The site on this bacterial molybdopterin synthase sulfur carrier subunit poses a problem of mixed chemistry. Hydrophobic side chains from its strands lie beside a helix that also carries charges and amides, and a nanobody (VHH) has to cover the former while satisfying the latter.

Target sequence: MMSKIRTTIKFFASMKDAIGERERTVLLPEGSNVDYILKDLKNQYPKLAKMIDCSFIALNEEYALKHTLLKEGDSLAIIPPVSGG

Starting nanobody: QVQLQESGGGLVQAGGSLRLSCAASGNTDDIGPMGWYRQAPGKERELVASISPLGIARYADSVKGRFTISRDNAKNTVYLQMNSLKPEDTAVYYCAAMRFDDGGRDSYDESSYDYWGQGTQVTVSS

This is the structural model for those sequences.
């Protein structure tokens, strides 16, 4: 029996424009990390891989590492670099 | 290997609805995105919608707001709810699945999809 956790993914700026959504709630296996979400997005949007790799990743409004574990109710923000930046 | 079986196609009047299903069987452990392509007579096969294991969906501009893709991972099945159908939606609809790999060859085009169904005809009469 596998427990699931709920995480909200928030897309900003050019990431939001490319995906066409402001945010999306997903169900993940318990024990999933930030990288699990990033890999899923890259598989779904291969042309966005570089944008995702260059993005600032915030978990609950604080910088997060790819291996940071996700918890029920977490909010993950993907913030691409702004032009000129 | 993986086998994909479509169902739910048919003839429907413009403005009507259909729901397509695609069940995956075989070695399904490493399936990543699944989705639907369509091919109208005399046209190239084109993406309609895809959905990742996490449920993140992608749609062609021509079907946004009218079609909804969903996925039941426990059943290895993907669904396409098609509403407000138009004659230009007439095509053979193919289920497709991509391996969840290292992501190194994550091309957007249809050549990245490893498994394909036999297709199901959708005909929308005016």

Numbering runs sequentially along each chain, with no antibody scheme applied. Structures and binding effects alike come from a computer model's assessment of the interface, not from measurement. Each candidate carries one mutation in the nanobody and is compared with the reference, the best design up to that point.

## Candidate 1

Q: What follows from changing L to F at position 54, in CDR2?

A: The candidate ranks lower. The binder's L54 rests against the target's L28, Y36, I37 and D40, whereas the F54 variant has no reliable placement. A flat, rigid ring may fit this spot less well than leucine's branched tip.

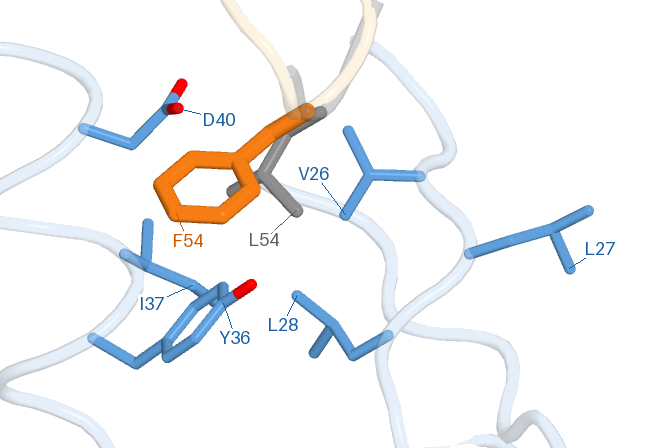
L to F at position 54, overlaid on the earlier pose near target L28, Y36 and I37, with the old side chain gray, the new one orange and target residues blue. These views use one predicted model apiece and draw its polar contacts as dashes; the text goes by what most predictions agree on, which may be fewer bonds.

## Candidate 2

Q: How does R to H at position 58, also in CDR2, compare?

A: It ranks lower. R58 lies against the target's Y45, and with histidine the model cannot settle on a complex. Shorter reach might matter in this reference, but the contacts do not establish a cause.

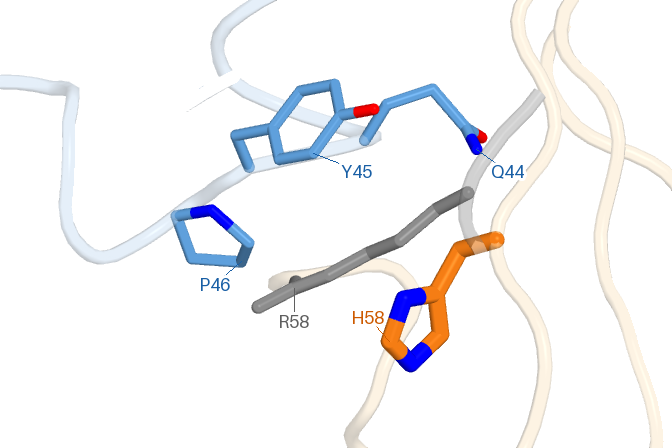
R to H at position 58, beside target Q44, Y45 and P46.

## Candidate 3

Q: What about I to K at position 51 of CDR2?

A: This ranks lower, with no dependable pose. I51 only grazes the target's Q44, so lost contact explains little. This residue usually faces a nanobody's core, where a charge could unsettle the loop.

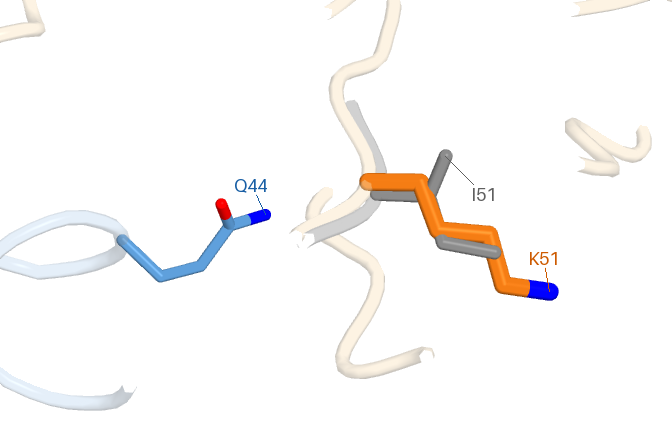
I to K at position 51, near target Q44.

## Candidate 4

Q: Where does L to K at position 54 land?

A: Lower than the reference, and its binding mode is uncertain. Lysine could in principle pair with the target's D40, but it probably pays for bringing a charge to L28, Y36 and I37, which leucine covers.

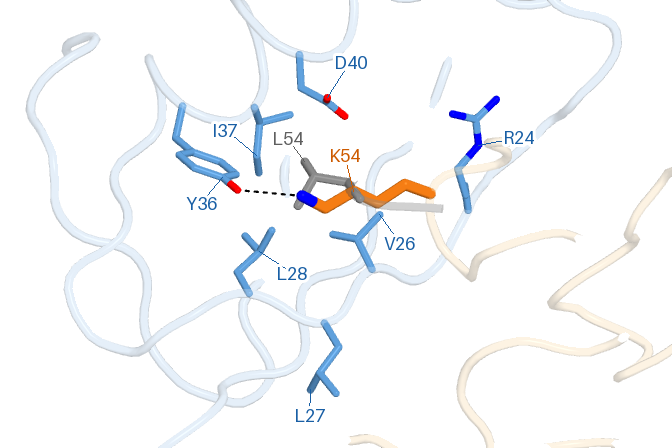
L to K at position 54, among target L28, Y36, I37 and D40.

## Candidate 5

Q: In CDR3, what does D to L at position 106 do?

A: The design ranks lower. D106 sits against the target's P46, and the leucine variant cannot be placed with confidence. Although leucine might seem to suit a proline neighbor, aspartate may better support the loop's shape or its exposure to water.

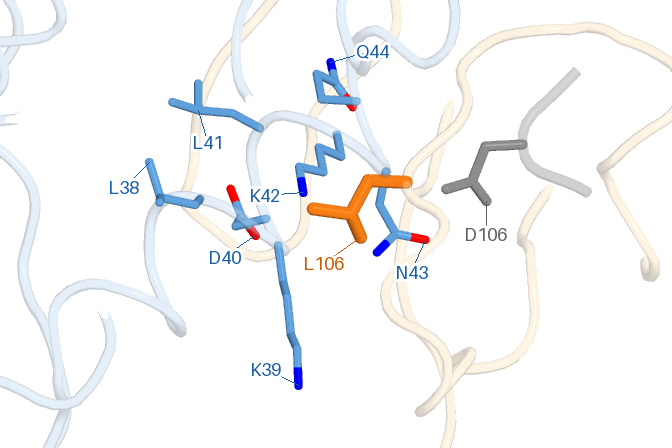
D to L at position 106, overlaid on the earlier pose near target K42, N43 and Q44.

## Candidate 6

Q: What is the effect of I to F at position 56, in CDR2?

A: The candidate ranks far higher and becomes the reference. I56 contacts the target's R24 and L41, with a backbone hydrogen bond to Q44. F56 keeps all of this and also reaches I9, F11, I19, V26 and Y45. The ring appears to fill a hydrophobic pocket that isoleucine only partly occupies.

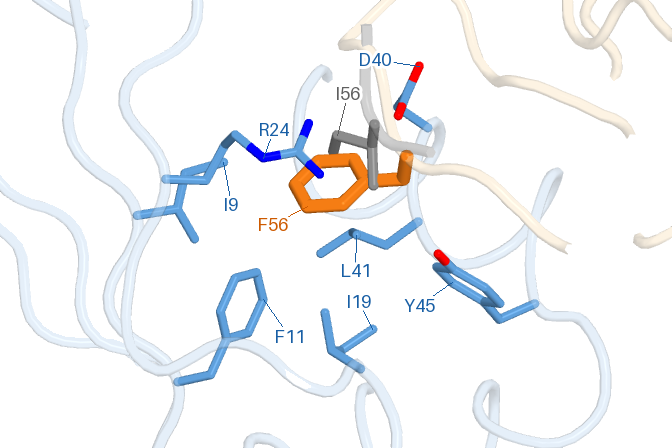
I to F at position 56, among target I9, F11, I19, L41 and Y45.

## Candidate 7

Q: With F56 in place, how does L to W at position 54 fare?

A: It ranks far lower. In this reference L54 also meets the target's V26 and makes a backbone hydrogen bond to D40. Tryptophan yields no trustworthy pose, plausibly because its indole is too bulky for the space.

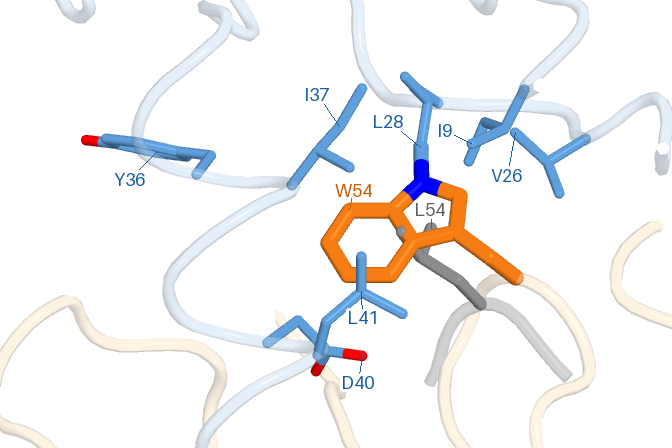
L to W at position 54, near target V26, L28, Y36 and I37.

## Candidate 8

Q: What does R to H at position 58 do alongside F56?

A: The rank is about the same, so the reference stays. R58 lies against the target's Q44 and Y45 and hydrogen-bonds to the Q44 backbone. H58 merely brushes Q44, while the binder's F100 gains contact with D40. The same mutation ranked lower earlier, so F56 may anchor the complex enough to make arginine dispensable.

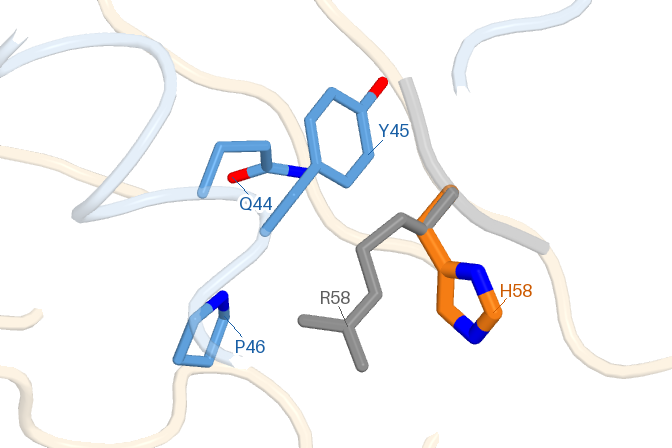
R to H at position 58, next to target Q44, Y45 and P46.

## Candidate 9

Q: And L to F at position 54, alongside F56?

A: This ranks far lower. Leucine's fit against the target's V26, L28, Y36, I37 and D40 gives way to an unresolved complex. The ring that suits position 56 seems to be the wrong shape here.

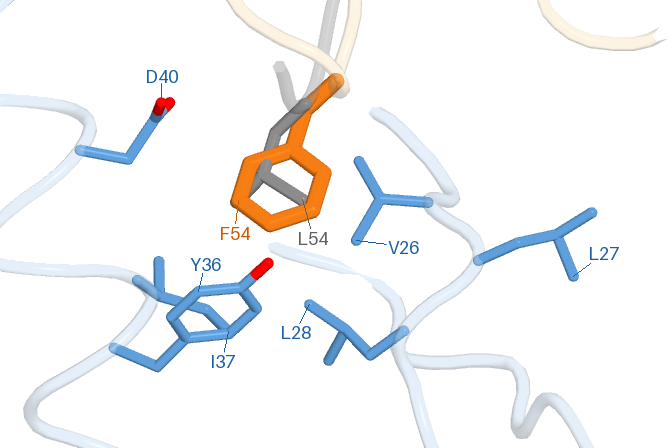
L to F at position 54, near target V26, L28, Y36 and I37.

## Candidate 10

Q: What comes of R to N at position 105, in CDR3?

A: The design ranks higher, and N105 joins F56 in the reference. Both side chains make only glancing contact with the target's N43 and P46. Elsewhere, the binder's F100 gains packing against Y36 and D40, while D101 loses a backbone hydrogen bond to N43 and D102 loses a salt bridge with K39. The benefit is probably indirect, with a short, neutral residue letting the loop settle differently.

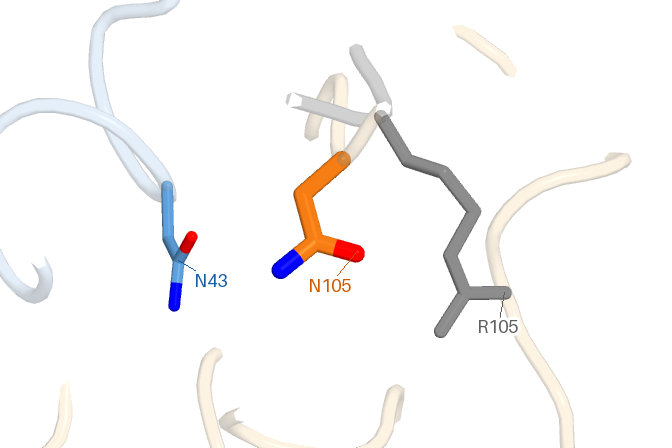
R to N at position 105, near target N43.

## Candidate 11

Q: How does R to L at position 58 compare?

A: It ranks about level and is not carried forward. L58 still lies against the target's Y45 but gives up arginine's packing and hydrogen bond with Q44. Those contacts apparently add little once F56 is present.

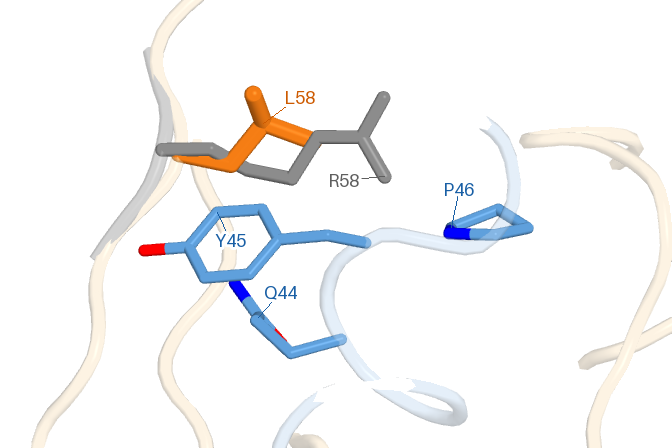
R to L at position 58, beside target Q44, Y45 and P46.

## Candidate 12

Q: What happens with L to V at position 54?

A: The candidate ranks far lower. V54 keeps contact with the target's V26, L28, Y36 and D40, including the backbone hydrogen bond, but no longer reaches I37. One carbon shorter, valine likely leaves a gap, so hydrophobic character alone seems insufficient.

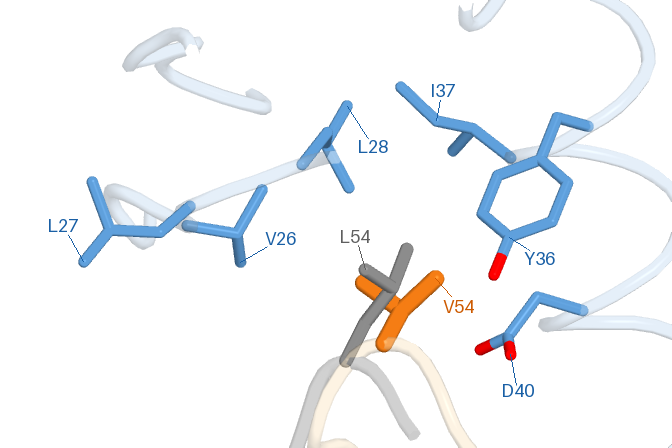
V in place of L at position 54, among target V26, L28, Y36 and I37.

## Candidate 13

Q: Where does L to E at position 54 leave the design?

A: Far lower in rank, without a credible pose. Glutamate would put a negative charge on the hydrophobic patch that leucine covers, next to the target's D40. Both stripping away its water and repelling D40 are likely costs.

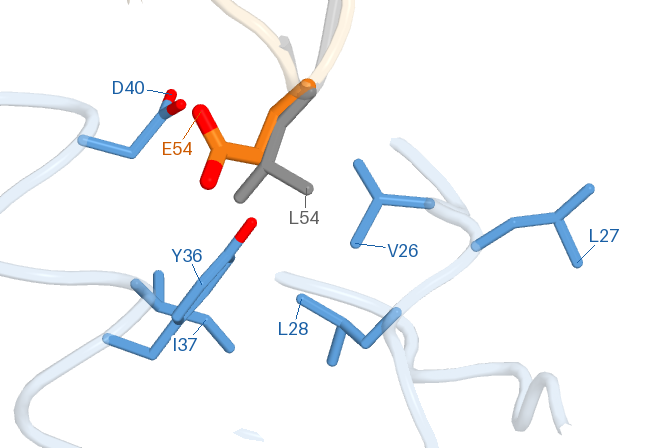
L to E at position 54, overlaid on the earlier pose near target L28, I37 and D40.

## Candidate 14

Q: What results from F to H at position 56?

A: It ranks far lower, and the model finds no convincing complex. Histidine is also aromatic, but it is smaller and polar. The pocket F56 occupies, lined by the target's I9, F11, I19, V26 and L41, probably offers its nitrogens few partners.

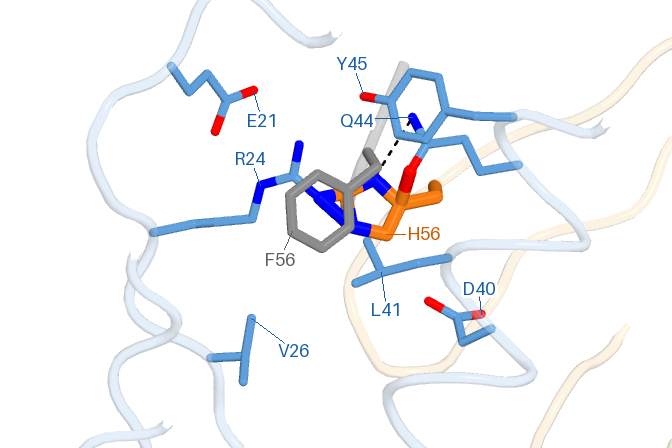
F to H at position 56, near target R24, V26, L41 and Y45.

## Candidate 15

Q: How does L to K at position 54 fare with F56 and N105 present?

A: The candidate ranks far lower, again with no firm placement. Leucine's contacts with the target's V26, L28, Y36 and I37 seem hard to replace with a charged chain of either sign.

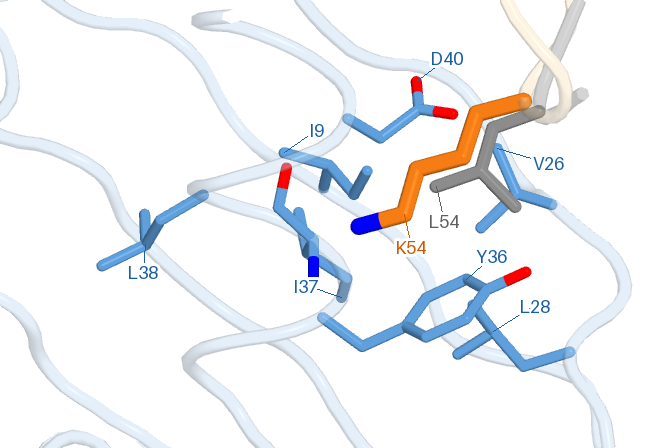
L to K at position 54, overlaid on the earlier pose near target V26, L28, I37 and D40.

## Candidate 16

Q: In CDR1, what does P to H at position 33 do?

A: It ranks far lower. P33 rests on the target's N43, while H33 hydrogen-bonds to Q44 instead. Meanwhile the binder's L54 loses its backbone bond to D40, F56 loses contact with I19, and F100 loses contact with K39. The larger side chain seems to gain its bond by shifting the rest of the interface.

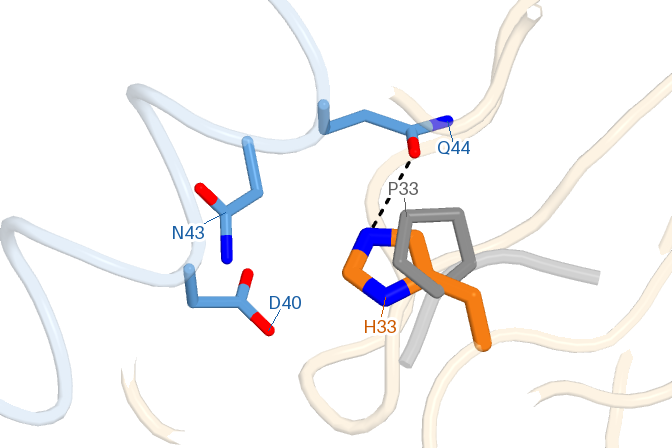
P to H at position 33, near target D40, N43 and Q44.

## Candidate 17

Q: What about S to L at position 107, in CDR3?

A: This ranks far lower. S107 hydrogen-bonds to the backbone of the target's Q44. Leucine has no hydroxyl and keeps no stable target contact, and the binder's R58 also stops packing against Q44. A small polar group appears to suit this spot.

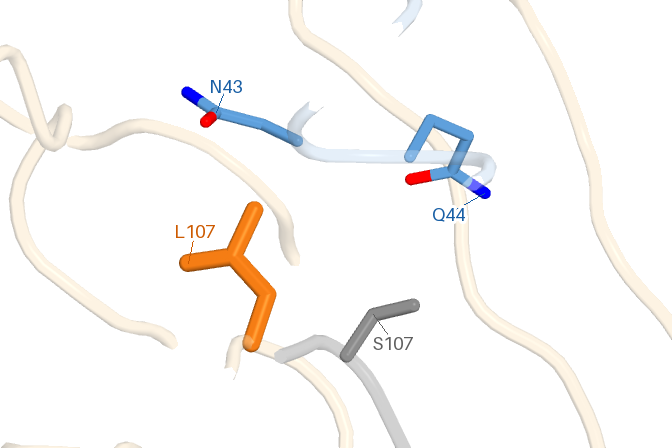
S to L at position 107, with the old binder overlaid on the new pose near target N43 and Q44.

## Candidate 18

Q: How does P to W at position 33 turn out?

A: It ranks far lower, and the pose is unreliable. As with histidine, a larger ring may not fit where compact proline meets the target's N43. Losing proline's backbone rigidity could also contribute.

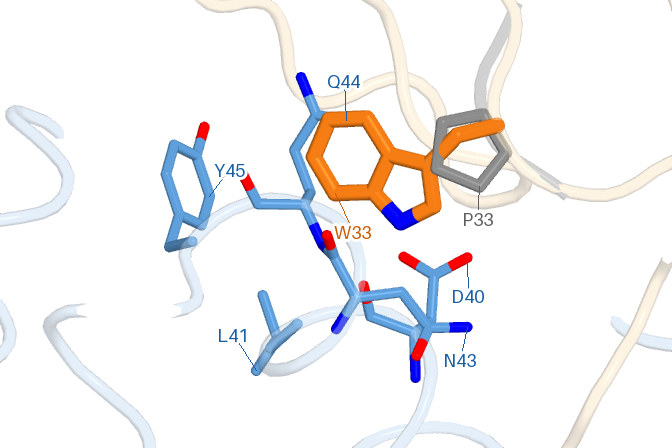
P to W at position 33, overlaid on the earlier pose near target D40, N43 and Q44.

## Candidate 19

Q: What is the effect of N to K at position 105?

A: The design ranks lower. N105 grazes the target's N43 and P46, and K105 only P46. The binder's S107 gains a hydrogen bond to the N43 backbone and Y108 gains contact with K47, so the contacts do not readily explain the drop. Since arginine also ranks below asparagine, a long, positive side chain may be unfavorable here.

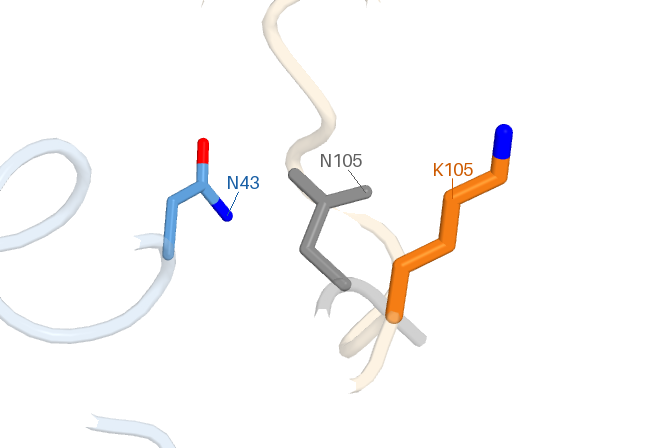
N to K at position 105, near target N43.

## What the target wants

The best design is candidate 10, which carries I to F at position 56 and R to N at position 105. It ranks far higher than the start, and its interface is predicted with confidence.

Final nanobody: QVQLQESGGGLVQAGGSLRLSCAASGNTDDIGPMGWYRQAPGKERELVASISPLGFARYADSVKGRFTISRDNAKNTVYLQMNSLKPEDTAVYYCAAMRFDDGGNDSYDESSYDYWGQGTQVTVSS

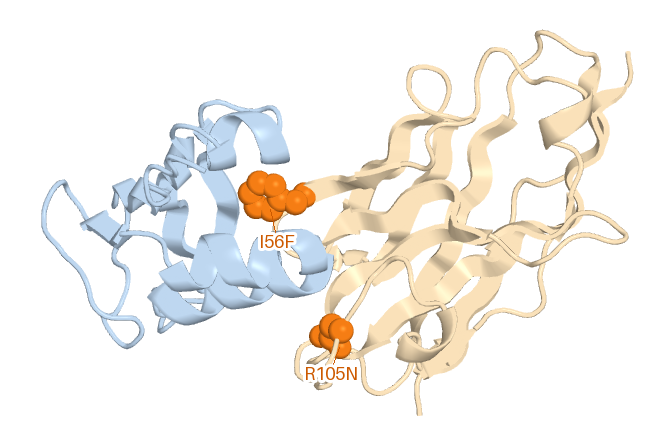
The final complex, with the target pale blue, the binder pale orange and the side chains that differ from the start as orange spheres.

The predictions favor an interface centered on CDR2, with a different hydrophobic shape at each anchor. Position 56 does best with phenylalanine, reaching the target's I9, F11, I19, V26, L41 and Y45. Position 54 does best with leucine, against V26, L28, Y36 and I37. Around them, the binder's S50, S52, G55 and A57 hydrogen-bond to the target's Q44, D40, R24 and Y45 respectively, and F100 covers Y36, K39 and D40, though these positions are untested.

At the edges, the model prefers compact proline at 33, neutral asparagine at 105, aspartate at 106 and serine's hydroxyl at 107. Position 58 tolerates histidine or leucine once F56 is present. It disfavors rings, charges or a shorter chain at 54, a polar ring at 56, lysine at 51, bulk at 33, long positive side chains at 105, and leucine at 106 or 107.